Designing a minibinder for an ankyrin repeat protein

The target is an ankyrin repeat domain-containing protein from Actinomycetes, or possibly one domain of it: MDDQGLDELRALAASGNRDAIDQLVELAGERGDTAELRRLADAGSRDAVDQLVELAGERGDTAELRRLADAGSRDAAEMLDEQGEAGQL

The starting design is a minibinder of 71 residues: LSIATRAILLYYALKRPFRRELLEEYMRKMREAAEKGEDAEEAVKRIREEKERLEAEKDEKLREEAARRLA

A model of the two together, with the target as the first chain:
Amino acid sequence: MDDQGLDELRALAASGNRDAIDQLVELAGERGDTAELRRLADAGSRDAVDQLVELAGERGDTAELRRLADAGSRDAAEMLDEQGEAGQL
Amino acid sequence: LSIATRAILLYYALKRPFRRELLEEYMRKMREAAEKGEDAEEAVKRIREEKERLEAEKDEKLREEAARRLA
Repeated sequence: MDDQGLDELRALAASGNRDAIDQLVELAGERGDTAELRRLADAGSRDAVDQLVELAGERGDTAELRRLADAGSRDAAEMLDEQGEAGQL
Repeated sequence: LSIATRAILLYYALKRPFRRELLEEYMRKMREAAEKGEDAEEAVKRIREEKERLEAEKDEKLREEAARRLA
């Protein structure tokens, strides 16, 4: 997708177009763009939340997992419980 | 990583290509509905509902498959 198409997609998403939001989520996930994924998650995208959980889990990003669990992700909460156990010395 | 954490990560890896396939299918069906002159509001409702149904049905199977592969 060229830059003009991306700008149009972002404008549509900003106006609440659900198709545009879904497309932006997949693009952000391909790029690992957590800032964009977080913005889309805040806009209500469940898929964006799932992709953030995947990235945070892969990275061991405990702070992000905690935020996602607070936002309602059971997978993030599950990962946090296991990290707490693994971190015990 | 624990087995449970690895199962969750594998589930997401399996779900990603399926989610992308569903989005491509959704966009194709929306284009076809527009070409046929179908009412846009009715097409969105019908096609989005089908996409969500397929995703929900596959979701449980994908979690089971991830768990099986790591068992």

The site is mostly helical and strongly acidic. It runs from the target's R18, D19, D22 and E26, past D50, V53 and E54, to D75, M79 and E82. The binder faces it chiefly with helix 1, with some contacts from helix 2. All structures and effects on binding described here are computed predictions, not laboratory measurements. Each mutant is made from, and compared with, the best design so far, called the baseline. Mutations always refer to the binder.

Mutant 1. What happens with E21K in helix 1 and I47L in helix 2? Result: The modelled interface improves, and both mutations enter the baseline. Neither position keeps up a contact with the target before or after, so contacts do not explain the gain. Trading a negative charge for a positive one may suit so acidic a partner, but that effect cannot be separated from the leucine's.

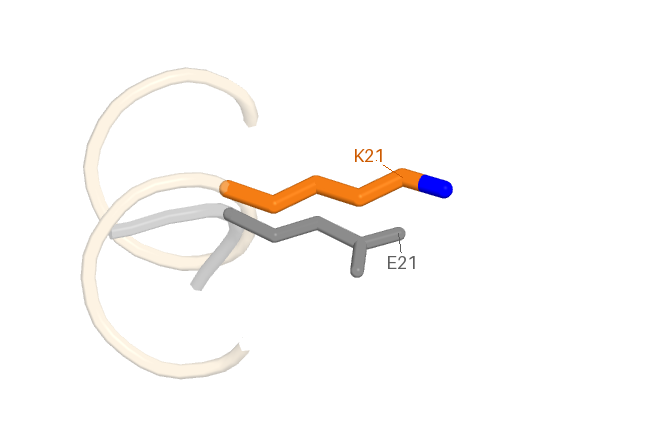
Close-up of E21K, with the old side chain gray and the new one orange; target residues, blue in these close-ups, are too distant to appear here. Here and below, any dashes link polar atoms that lie close in one sampled model; the text goes by what most predictions agree on, which may be fewer bonds.

Mutant 2. How does the design respond to A4P, T5Q and Y12V, all in helix 1? Result: It ranks far worse, with no reliable placement on the target. In the baseline, A4 rests against target E82 and T5 against target M79, while Y12 lies across the target's D50, V53, E54 and D75 and hydrogen-bonds to D75. Valine has neither that reach nor a hydroxyl, and proline can disturb a helix, so there are several possible causes.

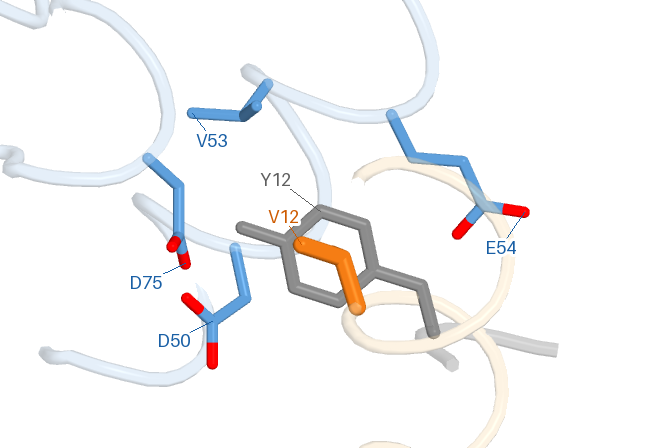
Y12V with target residues D50, V53, E54 and D75.

Mutant 3. What about A13Y in helix 1, with V44N and R48N in helix 2? Result: The modelled interface deteriorates sharply. R48 forms salt bridges with target D19 and D22, whereas the shorter, neutral asparagine only grazes D19. N44 merely brushes target N17, and Y13 finds no lasting partner. Binder R19 also trades its salt bridge with target E26 for one with D47. Losing the charge at 48 is a plausible cause, though it is not tested alone.

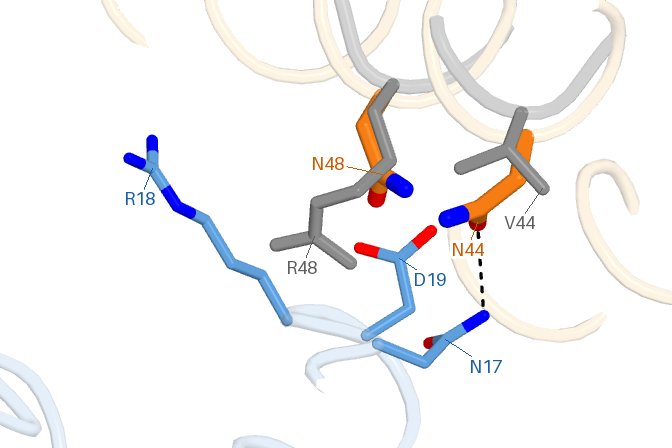
R48N and V44N with target N17, R18 and D19, the old binder superimposed on the new pose.

Mutant 4. Where do T5I and M27F, toward opposite ends of helix 1, leave the design? Result: It ranks worse. Both new side chains touch more of the target: I5 adds E82 to the contact with M79, and F27 adds D19 to the contact with Q23. Meanwhile, binder R19 and R20 lose their close fit against target E26. Extra contact at the mutated positions does not guarantee a better interface overall.

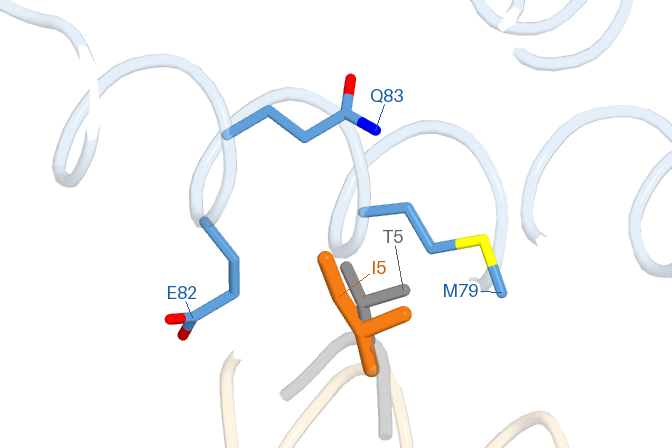
T5I with target residues M79, E82 and Q83.

Mutant 5. What follows from Y12R and K15N, a turn apart in helix 1? Result: The mutant ranks much worse and has no dependable bound pose. The baseline uses the Y12 ring to cover the middle of the site and K15 to form a salt bridge with target D50. Asparagine cannot supply that charge, and arginine, though suited to acids, may be a poor substitute for a rigid aromatic ring.

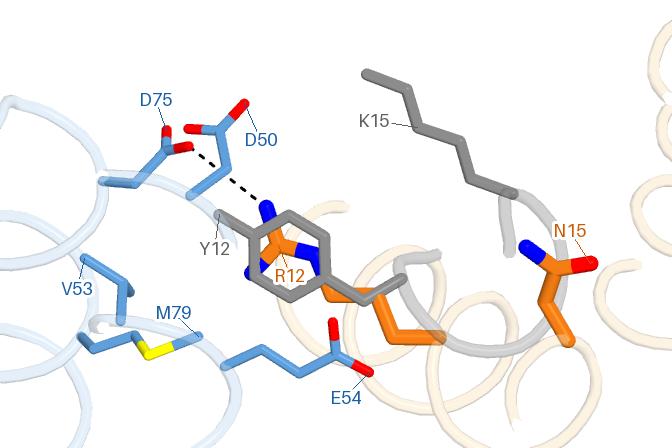
Y12R and K15N with target D50, V53, E54, D75 and M79.

Mutant 6. Suppose we introduce R19H in helix 1 and R63Y in helix 2? Result: The modelled interface deteriorates severely, and the binder's position becomes uncertain. In the baseline, R19 forms a salt bridge with target E26 and leans on target D47, while R63 pairs with target D75. Histidine is mostly neutral and tyrosine is uncharged, so the combined loss of charge pairing probably matters.

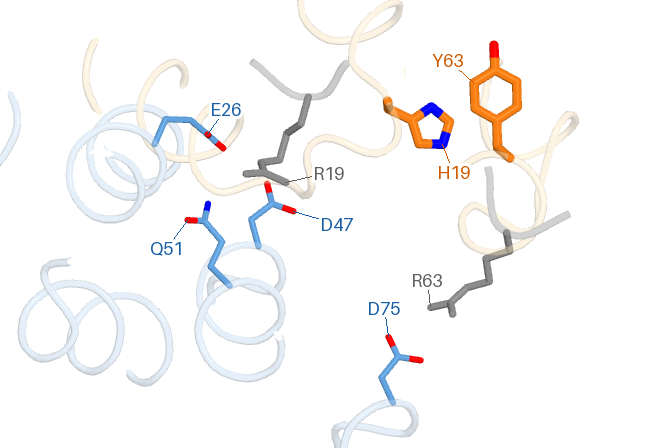
R19H and R63Y, superimposed on the baseline's pose, with target E26, D47, Q51 and D75.

Mutant 7. What do V44Q, E49A and L70A do in helix 2? Result: The mutant ranks better and becomes the baseline, carrying all three forward. Where valine only skims target D19, the longer glutamine reaches it with a hydrogen bond from its amide. Positions 49 and 70 have no regular target contact in either design, and binder L9 loses touch with target E54 and E58. The new bond is an attractive explanation, but removing the negative charge at 49 could also help.

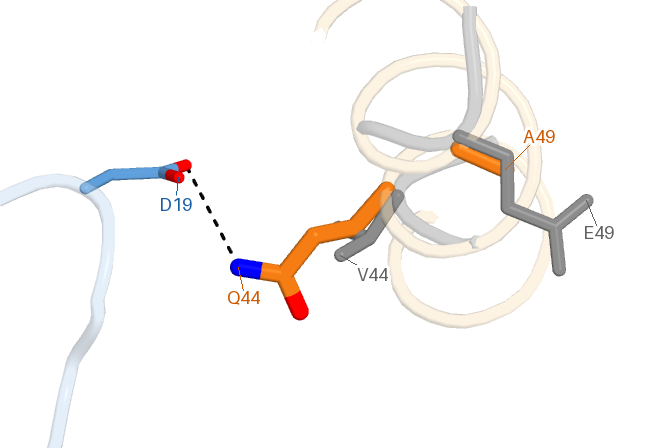
V44Q and E49A with target residue D19.

Mutant 8. How do S2L in the opening loop and Y11N in helix 1 fare? Result: The modelled interface deteriorates. Leucine still lies against target E82 but lacks the hydroxyl with which serine hydrogen-bonds to it. N11 gives up tyrosine's faint contact with target D75. New backbone hydrogen bonds from binder A4 and T5 to target E82, and renewed contact between binder L9 and target E54, apparently do not compensate.

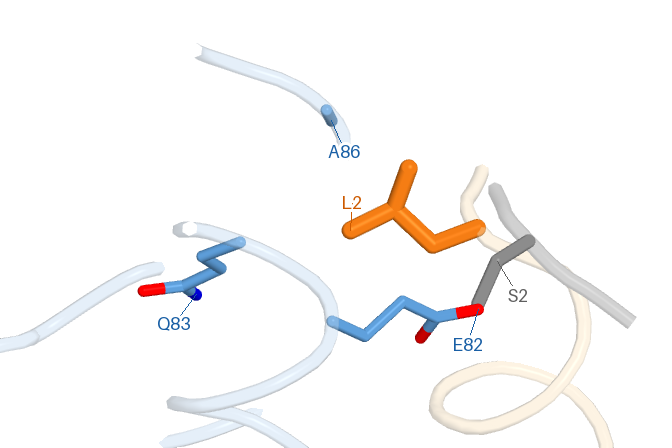
S2L with target residues E82, Q83 and A86.

Mutant 9. What comes of pairing A4L in helix 1 with R48H in helix 2? Result: The design ranks far worse. Leucine fits more closely than alanine against target E78 and E82, but binder T5 loses contact with target M79, and binder I8 with target E78. H48 keeps a hydrogen bond to target D22 in place of arginine's salt bridges to D19 and D22. Together with mutant 3, this suggests that arginine earns its place despite sitting near the target's positively charged R18.

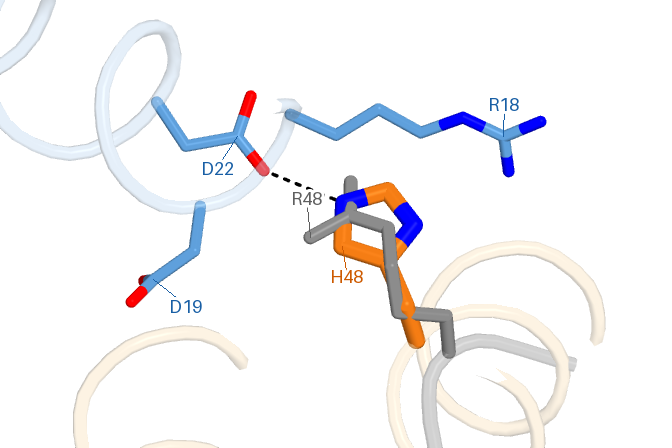
R48H with target residues R18, D19 and D22.

Mutant 10. What if K21E restores the original residue in helix 1 while Q44F changes helix 2? Result: The modelled interface deteriorates greatly. Phenylalanine cannot make glutamine's hydrogen bond to target D19 and hardly reaches that residue. Binder R19 loses its snug contact with target E26 and Q51. Position 21 stays clear of the target, though its negative charge may be unwelcome from a distance. Either mutation, or both, could be responsible.

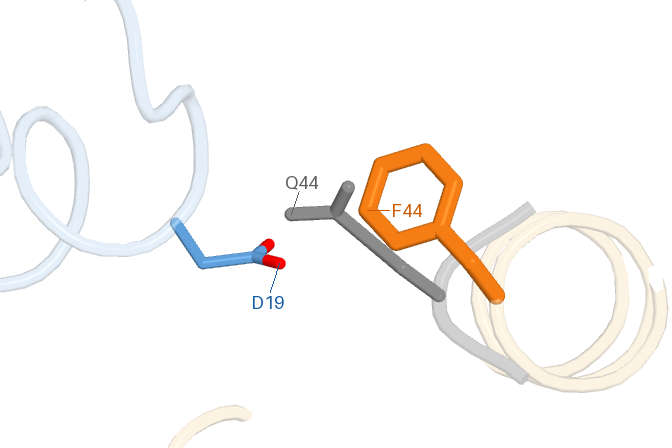
Q44F with target residue D19.

Mutant 11. How does helix 1 take L9R, Y12K and R16K? Result: This mutant ranks far worse, and no convincing pose emerges. In the baseline, L9 sits against target G57 and M79, Y12 covers the neighbouring patch including V53, and R16 forms a salt bridge with target E54. R16K preserves charge, but the other mutations put charged side chains onto the site's scarce nonpolar surface. An acidic target apparently does not welcome positive charge everywhere.

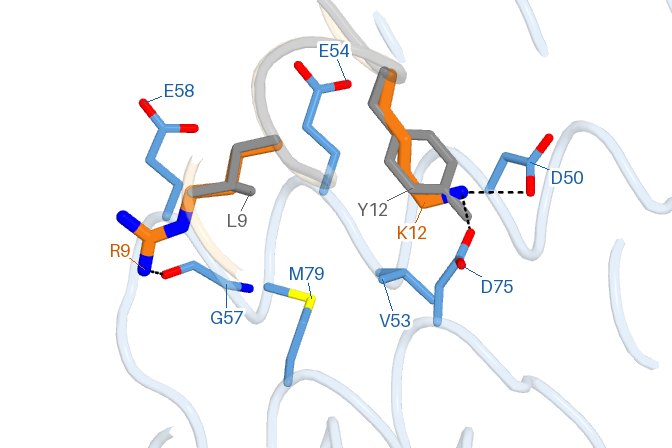
Y12K and L9R with target D50, V53, E54, G57, E58, D75 and M79.

Mutant 12. What is the effect of M27F in helix 1 alongside A49E in helix 2? Result: The design ranks worse. Methionine only brushes target Q23, while phenylalanine settles against both Q23 and D19. E49 makes no sustained contact, and binder R48 no longer sits close to the like charge of target R18. These contacts do not account for the decline. M27F has now appeared in two poorer mutants, although the restored negative charge may contribute here.

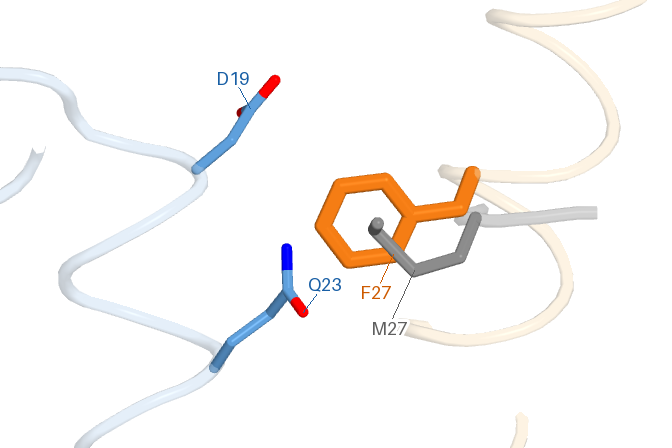
M27F with target residues D19 and Q23.

Mutant 13. What happens when Y12F in helix 1 accompanies R63Y in helix 2? Result: The modelled interface deteriorates. F12 covers the same target residues as tyrosine but cannot hydrogen-bond to D75. At 63, the salt bridge to that same target aspartate gives way to a hydrogen bond. Both mutations thus appear to loosen the hold on D75. Since a pose survives, R63Y alone may not explain the collapse of mutant 6.

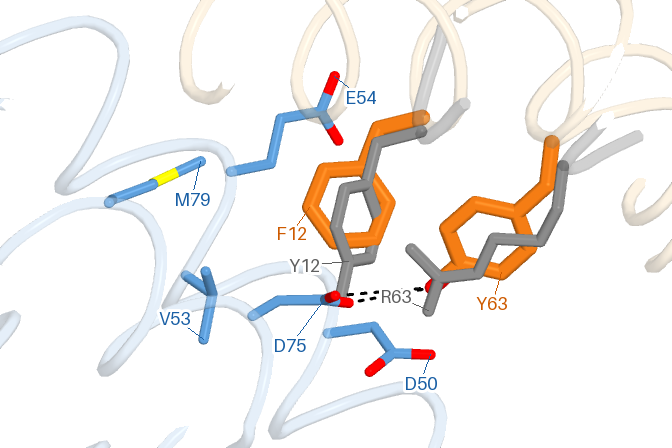
Y12F and R63Y with target D50, V53, E54, D75 and M79.

Mutant 14. And Y12V combined with R20Q, both in helix 1? Result: The mutant ranks worse. Valine still touches target D50 and E54 but loses V53 and D75. Q20 hydrogen-bonds to target E26 where arginine forms a salt bridge, and it no longer reaches target E30. Binder K15 gains a salt bridge with target D47, evidently not enough. Valine at 12 can therefore leave a pose standing, at least on this baseline.

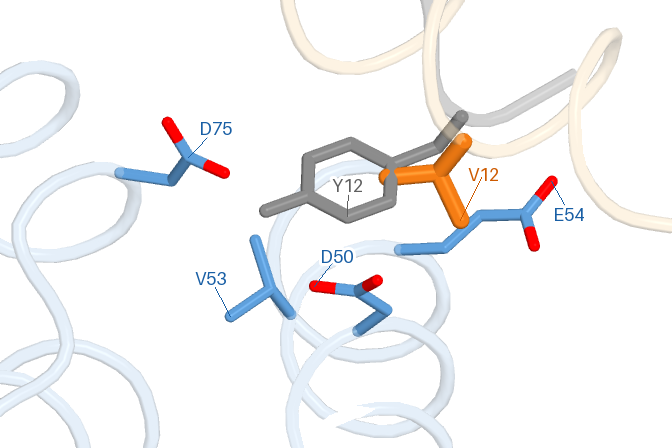
Y12V with target residues D50, V53, E54 and D75.

Mutant 15. What do L9K and L23S do to helix 1? Result: The modelled interface deteriorates. K9 keeps contact with target M79 but loses G57 and forms no salt bridge in return. The small serine gives up leucine's fit against target D22 and Q23 and just grazes target E26. Binder T5 also parts from target M79. The leucines probably supply a close fit that these polar replacements lack.

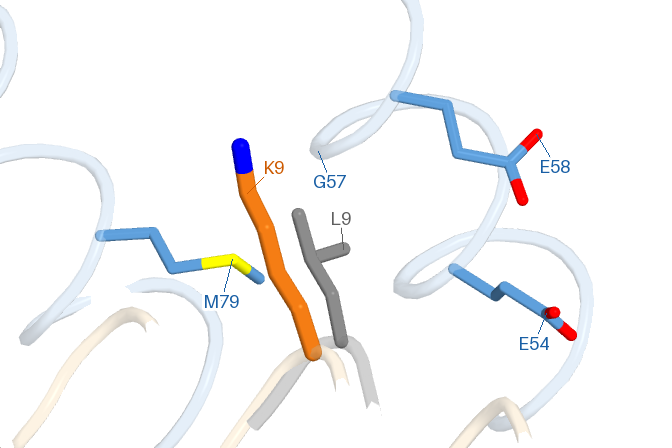
L9K with target residues E54, G57, E58 and M79.

Mutant 16. How do Y26N and M27T in helix 1 combine with K51N in helix 2? Result: The design ranks much worse. N26 retains a hydrogen bond to target D19 but lacks the ring that rests against it, while T27, like methionine, scarcely meets target Q23. N51 loses lysine's salt bridge to target D22. Weakening the grip on this acidic pair is a likely cause, even though binder R20 gains a salt bridge with target E30.

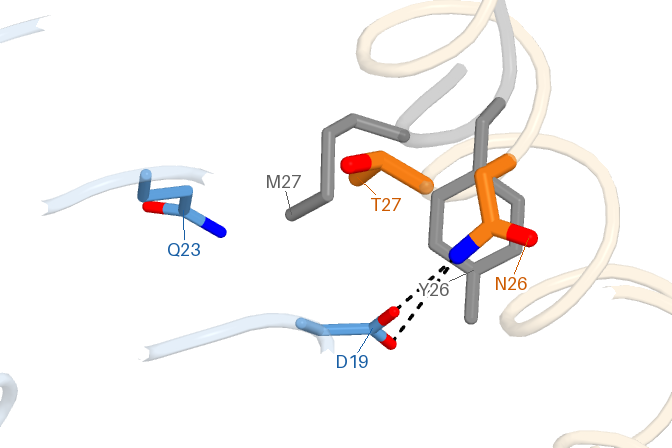
Y26N and M27T with target residues D19 and Q23.

Mutant 17. What do we get from T5I and P17E in helix 1? Result: The modelled interface improves, and both mutations are kept. Isoleucine offers a larger nonpolar surface than threonine and touches target E82 as well as M79. Binder L9 regains target E58, although binder R19 fits less closely against target E26 and Q51. Position 17 has no stable target contact, but replacing proline may steady the helix. T5I also appears in the poorer mutant 4, so the gain cannot be assigned to it alone.

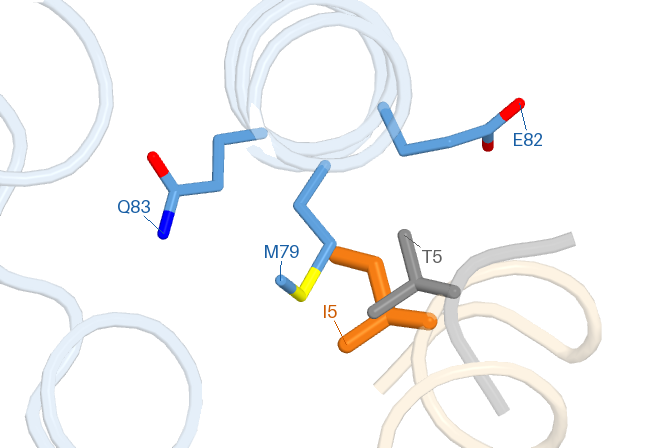
T5I with target residues M79, E82 and Q83.

Mutant 17 is the best design overall. It carries T5I, P17E, E21K, V44Q, I47L, E49A and L70A, ranks far better than the start, and has a confidently predicted interface.

Its sequence is: LSIAIRAILLYYALKREFRRKLLEEYMRKMREAAEKGEDAEEAQKRLRAEKERLEAEKDEKLREEAARRAA

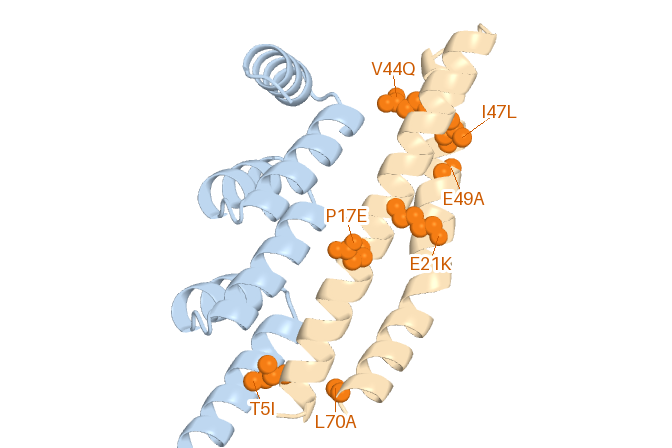
The whole final complex, with the target pale blue, the binder pale orange and the side chains that differ from the start as orange spheres.

What does this target want from a binder? Because every mutant changes several residues, preferences at single positions remain inferences. The predictions favor tyrosine at binder position 12, with its ring over target V53 and the surrounding acids and its hydroxyl bonded to target D75. They favor nonpolar side chains at 5, 8 and 9 around target M79, and leucine at 23 against target D22 and Q23.

Around that core, they favor positive charges that meet specific target acids: K15 with D50, R16 with E54, R19 and R20 with E26, R48 with D19 and D22, and R63 with D75. Lysine at 51 also seems worth keeping. Hydrogen-bond donors complete the edges, with binder S2 reaching target E82, and binder Y26 and Q44 reaching target D19.

The predictions argue against charged residues at 9 or 12, neutral replacements for the salt-bridging residues, and hydrophobic substitutes for the donors at 2 and 44. They give no support to adding bulk at 4 or 27 simply to touch more of the target.